Substitutions in a minibinder against a fumarylacetoacetate hydrolase family protein

The binder covered a surface of the target, a fumarylacetoacetate hydrolase family protein from Mycobacteriales, that comprised a hydrophobic helical patch, the start of a neighbouring helix and several loops, one rich in proline. All structures and binding changes described here were computed, not measured.

Target sequence: MDHPLNPRTVWGTAGNYPTPEQSSAPPRPQLFIKNSNSVIGDGEPLRLSGSTARRVVCEGELAVVIGRECRRLASLDEAREAIAGYTVANDVTARDLQAVDGHWARAKGLDGFCPLGADLITPRNAPAWRDAVIRTTIDGRLVQETPVAKAYVGPEALIMWASAHFTLHPGDVFLVGTPDYLLPHREDAAVLRPGNTVQIRIEGIGTITTPVV

Starting binder, 92 residues: GLSDDDKKIAKAAKAFVDRFLVDTLDADEEEWKELLDALEDVIEALEKVDPPKAKSWRKLAKYYKARFDFRFGGDEEADEIFWGMNLSDADV

Predicted complex (target, then binder):
Amino acid sequence: MDHPLNPRTVWGTAGNYPTPEQSSAPPRPQLFIKNSNSVIGDGEPLRLSGSTARRVVCEGELAVVIGRECRRLASLDEAREAIAGYTVANDVTARDLQAVDGHWARAKGLDGFCPLGADLITPRNAPAWRDAVIRTTIDGRLVQETPVAKAYVGPEALIMWASAHFTLHPGDVFLVGTPDYLLPHREDAAVLRPGNTVQIRIEGIGTITTPVV
Amino acid sequence: GLSDDDKKIAKAAKAFVDRFLVDTLDADEEEWKELLDALEDVIEALEKVDPPKAKSWRKLAKYYKARFDFRFGGDEEADEIFWGMNLSDADV
């Protein structure tokens, strides 16, 4: 209710960026649903104090916001026309809960686990995806730095593909996946604790900042 | 401007590439081979009509060939080629 976008559905995308551990490319990215009640705005705190989650990581992602009802989009141009805009999101994940549950519903859906920017860049004003570099910092320390173009499936193709399976509605949000974490620490550097501040910037798109408490 | 025939070729090529990006998501190995072969034919047809776009789509074809080899072949050479590529080079 209080978030300006107030998404009906937040779709996440798993496996959409290459990692060194892969022995082969995945057949396709996997879609999942992130609890829409988890959404918070830029500057709103992520509360981890007193949480049962023990290993919480940040995942900087491009977010696509659907602008009109669509189904079975026939081209990238049609997908682009159906998009209201792009913004920045954090697909916050409790790795310990994910391991116990064997799926994403709880691990990615806790309160505040979807920081989401409300200011949209329209498709007309969006950068080329090779120039849209995702940069994630925790207390100023860089933990992710990868262009959106490294994704196996680009944002418009993802929407086109999803629309072949589901009717998409205005306000639906698709998180396009998160890149690998920087060496040498990889995921260990992305662990969030009370007192941290997470910033995710995507060149040409926007920035969100999340204090962790 | 492009002639009416040139416009038809360019439009068909664009429609094919848009479907190609989606069709590979659920394709098996044989279907991938067919899609890659068809993409090559589409690019060859486009070269006479829109050489800059065809050049860009040759990068796309190289990317998807490397992705195919990585996914189904798994050899070290294909892996090195795949990890060195960037989809954005194709400007799709």

In the starting model, binder helix 1 placed V22 and L25 on the patch formed by target V153, M160 and W161, with binder D18 and D26 making polar contacts on either side. Binder helices 3 and 4 met target Y152 and the loop from P18 to A25. Each design below carried one substitution in the running best, initially the starting binder.

1. In predicted binding, the R19V variant was impaired. R19, in binder helix 1, had only grazed target M160, yet with valine the complex could not be modelled reliably. So light a contact did not explain the loss, although valine's short, branched side chain may have suited the helix poorly.

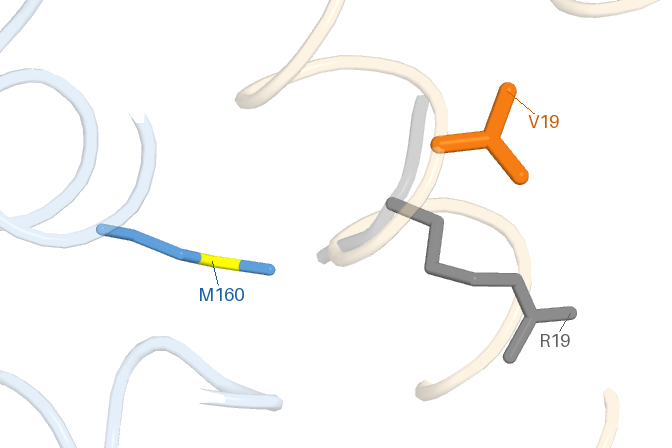
R19V near target M160, overlaid on the earlier pose, with the old side chain gray, the new one orange and the target residue blue. The close-ups each come from a single predicted structure, whose polar contacts are dashed; only those that persist from model to model count as bonds in the text.

2. The D18A variant was predicted to bind the target less tightly than the running best. D18, in binder helix 1, had rested against target S75 and L76 and hydrogen-bonded to the L76 backbone. Alanine has no side-chain group for that bond, which may be why the variant lacked a well-defined placement.

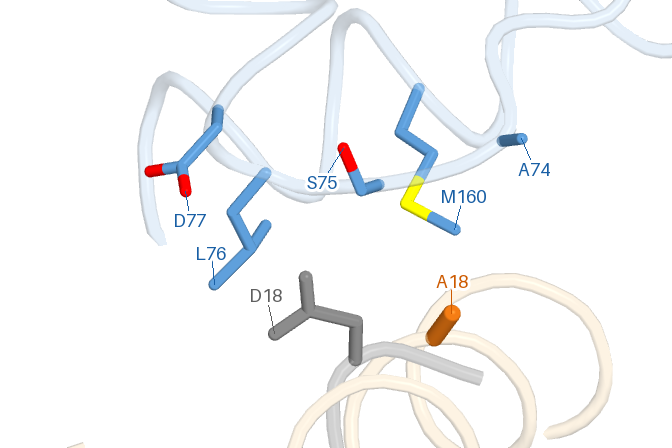
D18A overlaid on the earlier pose, beside target S75, L76 and D77.

3. Compared with the running best, the binder carrying W83M showed a loss of computed affinity. W83, in binder helix 4, had lain against target P18 and T19, whereas the methionine variant gave no dependable binding geometry. A flexible chain was probably a poor replacement for the broad, rigid ring against this loop.

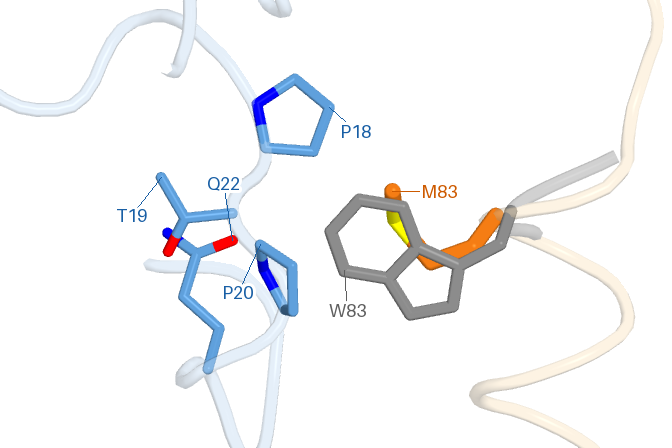
W83M overlaid on the earlier pose, with target P18, T19, P20 and Q22.

4. Swapped into the running best, F82L left predicted binding about the same and was not kept. F82, in binder helix 4, had contacted target Y152, while leucine only brushed target P26. Elsewhere, binder V92 met target L76, and binder R71 approached the like-charged target R28. These gains and losses may have offset one another.

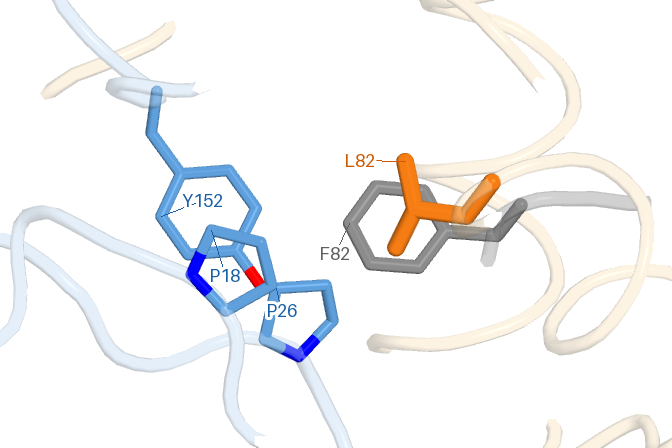
F82L among target P18, P26 and Y152.

5. With A90F, modelled binding rose, and this design became the running best. A90, in the binder's C-terminal loop, had made no steady contact, and phenylalanine only skimmed target R130. Binder L87 gained contact with target W129, and binder R71 with target P26, although R71 also neared the positive target R28 and binder F70 left target S24. The benefit may therefore have been indirect, through repositioning of the loop.

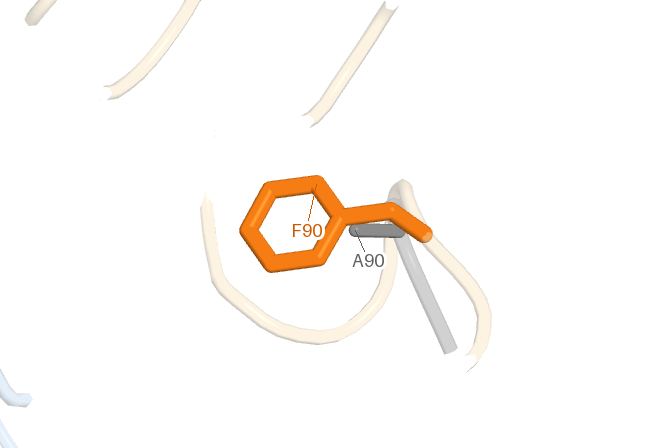
A90F, with no target residue close enough to be drawn.

6. L25E made the binder's predicted binding far worse. L25, in binder helix 1, had sat against target V153 and W161, and with glutamate no convincing complex emerged. The likely cause was the cost of pressing a charged group, stripped of its water, onto a hydrophobic patch.

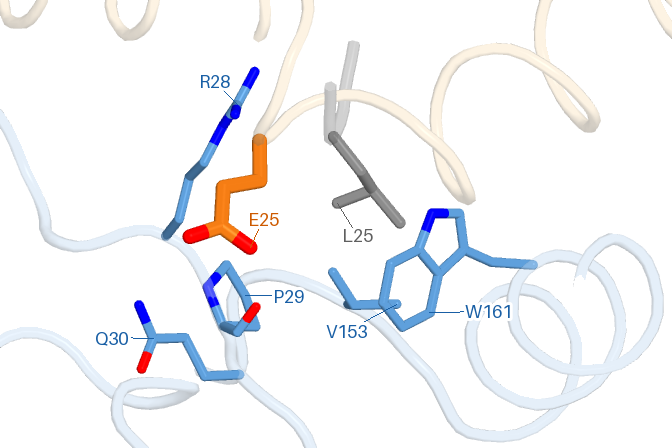
L25E overlaid on the earlier pose, near target R28, P29, V153 and W161.

7. In computed binding, the D18H variant was impaired. Histidine preserved the contacts with target S75 and L76, including the backbone hydrogen bond. Binder K14 gained a salt bridge to target D77 and binder F70 regained target S24, but binder F82 and W83 lost contacts along target P18 to P20. Because target L76 lies at the start of a helix, where a negative charge is generally favorable, losing aspartate's charge may also have mattered.

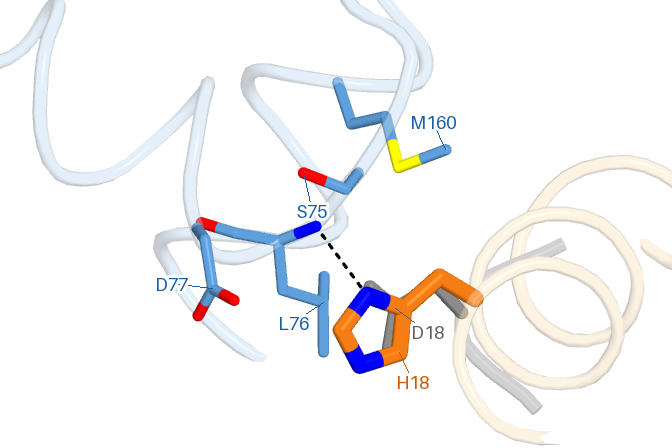
D18H beside target S75, L76, D77 and M160.

8. The L25I variant was predicted to form a tighter complex than the running best, and L25I was carried forward with A90F. Isoleucine kept leucine's contacts with target V153 and W161 and also reached target P29, while binder F70 lost touch with target Q22. The differently branched side chain apparently fitted the patch better while remaining hydrophobic.

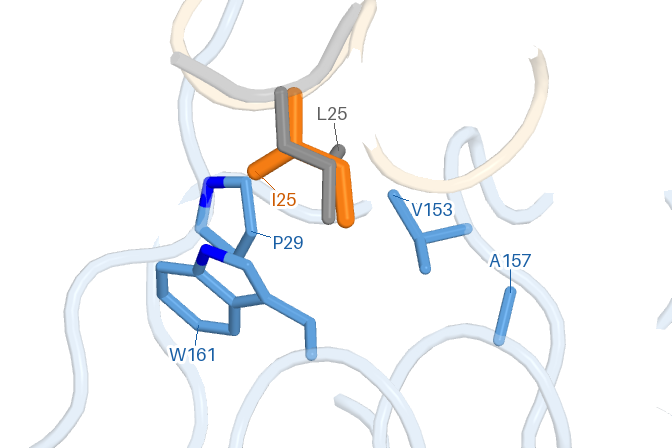
L25I among target P29, V153, A157 and W161.

9. Relative to the running best, the binder carrying W83F showed a large loss of predicted affinity. Phenylalanine still touched target P18, but the backbone hydrogen bond from this position to target K150 disappeared. Binder M85 also lost its bond to K150, and binder L87 lost both packing and a backbone bond with target A149. Taken with W83M, this suggested that the full tryptophan ring helped seat the end of helix 4 and the following loop.

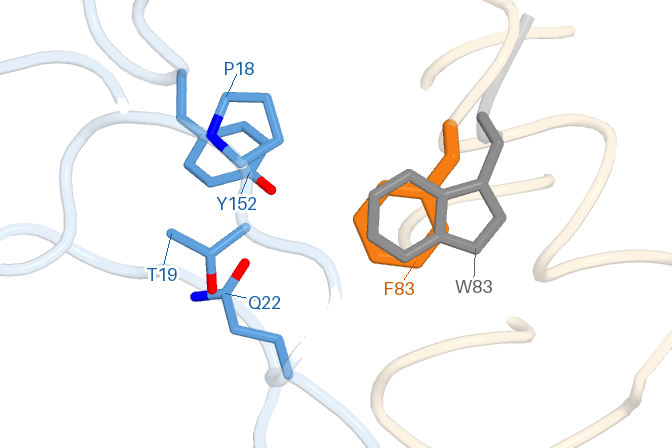
W83F with target P18, T19, Q22 and Y152, the earlier binder overlaid on the new pose.

10. Introduced into the running best, D18N greatly impaired modelled binding. Asparagine retained the contacts with target S75 and L76 and the hydrogen bond, and binder K14 gained a salt bridge to target D77, so the contacts alone did not explain the loss. Asparagine resembles aspartate in shape but is neutral, which again pointed to a need for negative charge at the start of the target helix.

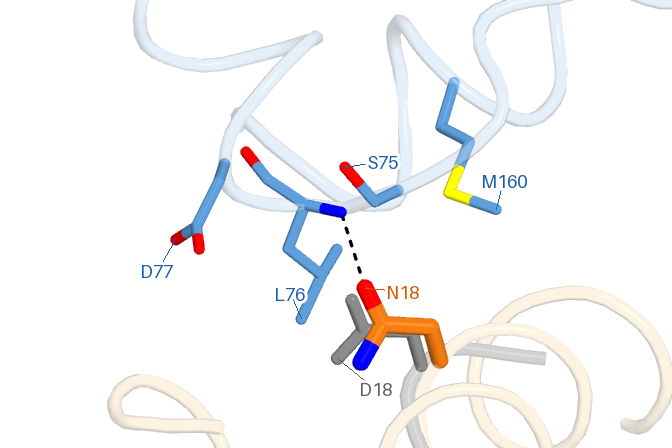
D18N beside target S75, L76, D77 and M160.

11. With I25S, computed binding dropped steeply. Binder I25 had contacted target P29, V153 and W161, whereas the serine variant could not be placed with confidence. Serine is uncharged, so this result and L25E together implied that the site needed nonpolar bulk, beyond the mere absence of charge.

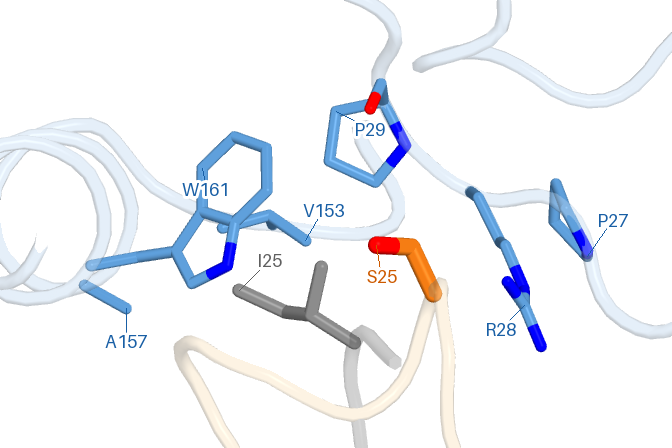
I25S overlaid on the earlier pose, near target P29, V153, A157 and W161.

12. D18L made the design a far worse binder in the prediction. Leucine could not supply aspartate's hydrogen bond to the backbone of target L76, and the bound arrangement became uncertain. Small, aromatic, amide and aliphatic replacements had now all fared worse, consistent with a specific role for the carboxylate.

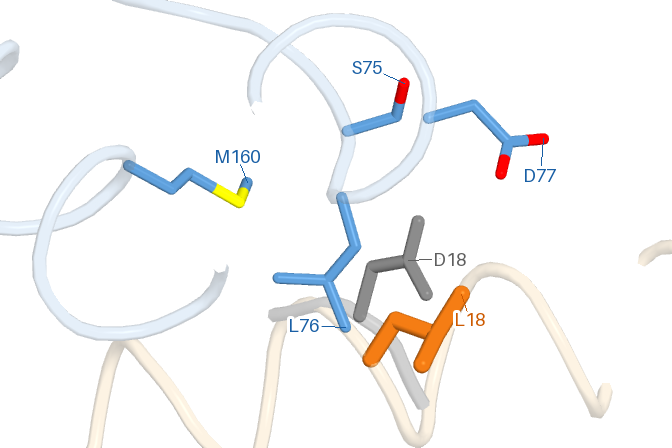
D18L beside target S75, L76, D77 and M160.

13. In predicted binding, the D26A variant was severely impaired. D26, in binder helix 1, had leaned on target W161 and hydrogen-bonded to it, and had also made a backbone hydrogen bond with target R28. No reliable complex was obtained with alanine. The aspartate probably served as a polar anchor at the edge of the hydrophobic patch.

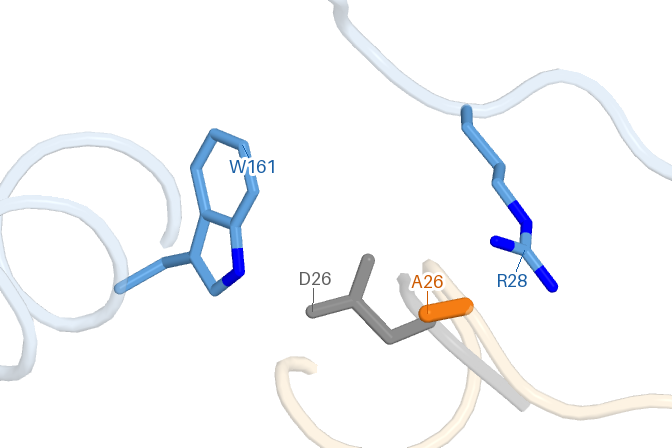
D26A overlaid on the earlier pose, with target R28 and W161.

14. The K14I variant was predicted to bind much less tightly than the running best. K14, in binder helix 1, had made only marginal contact with target D77, yet isoleucine left the binder without a clear position on the target. That contact hardly accounted for so large an effect. Lost attraction to D77, with which lysine had paired in some other designs, was one possibility.

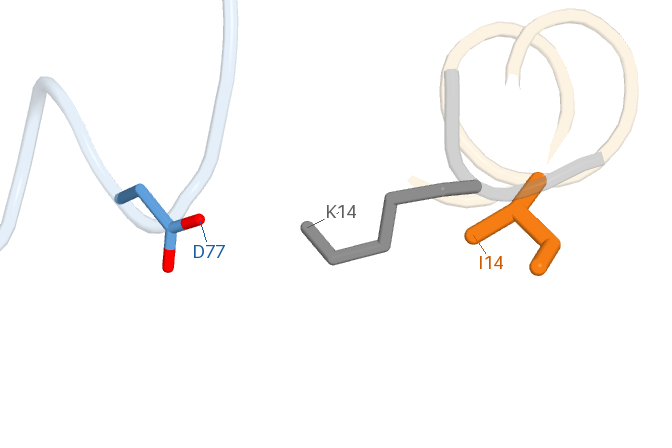
K14I overlaid on the earlier pose, near target D77.

15. Compared with the running best, the binder carrying F82I showed a gain in computed affinity, and the substitution was kept. Phenylalanine had rested on target P18 and Y152, whereas isoleucine touched these and target K150 only lightly. The neighbouring binder W83, however, gained packing against K150. Since leucine had been neutral in an earlier background, isoleucine's particular shape, or the substitutions kept since then, may have allowed W83 to settle better.

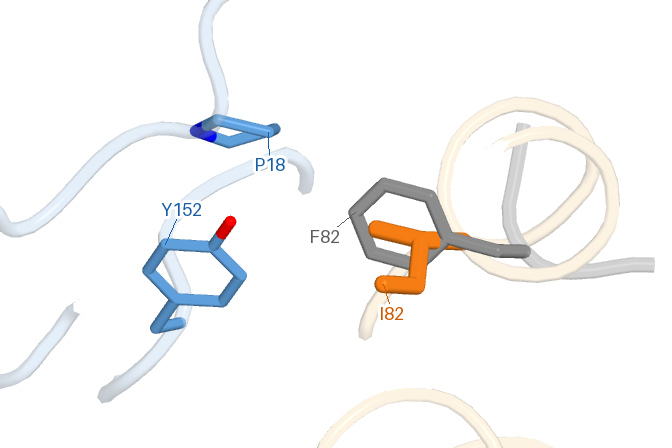
F82I with target P18 and Y152.

16. Added to the running best, D79K boosted predicted binding and was retained. D79, in binder helix 4, had had no consistent target contact, whereas lysine hydrogen-bonded to the backbone of target P20 and Q22. Binder K14 also formed a salt bridge with target D77. Lysine's length and terminal amine presumably let it reach and bond to loop carbonyls, which aspartate could not do.

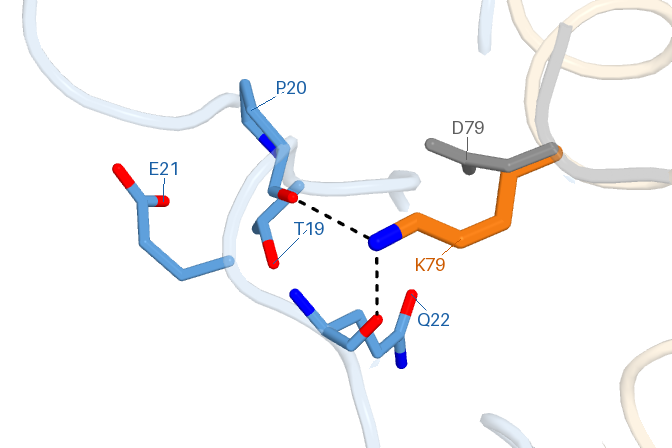
D79K beside target T19, P20, E21 and Q22.

The best design overall carried L25I + D79K + F82I + A90F. Its interface was modelled with confidence, and it was predicted to bind far better than the starting binder.

Final sequence: GLSDDDKKIAKAAKAFVDRFLVDTIDADEEEWKELLDALEDVIEALEKVDPPKAKSWRKLAKYYKARFDFRFGGDEEAKEIIWGMNLSDFDV

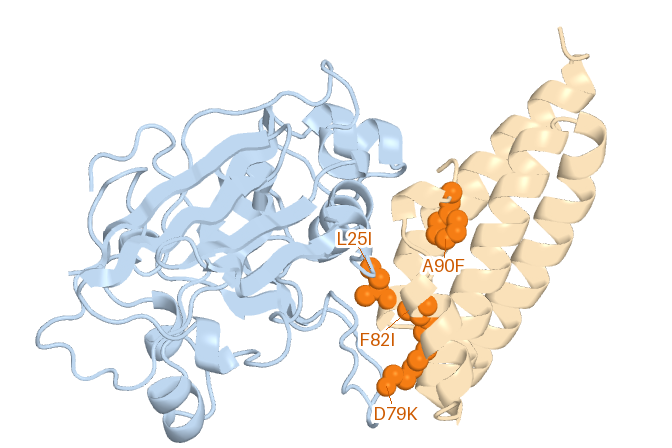
The final complex, with the target pale blue, the binder pale orange and the side chains of L25I + D79K + F82I + A90F as orange spheres.

On binder helix 1, the predictions favored a hydrophobic centre flanked by charges. Isoleucine was preferred at position 25, against target V153 and W161, next to binder V22, which was never varied and covered target A157, M160 and W161. Around these, the models favored aspartate at 18 for the backbone of target L76, aspartate at 26 for target R28 and W161, lysine at 14 opposite target D77, and arginine at 19 beside target M160.

On binder helix 4, they favored lysine at 79 for the target's loop backbone, isoleucine at 82, and tryptophan at 83 against target P18 to P20. The binder's C-terminal loop lay along target W129, R130 and A149 to A151, and phenylalanine was preferred to alanine at 90 despite little direct contact. The predictions argued against charged or small polar residues at binder position 25, neutral replacements for D18 even when they kept its hydrogen bond, smaller side chains at 83, and aliphatic replacements for K14, R19 or D26.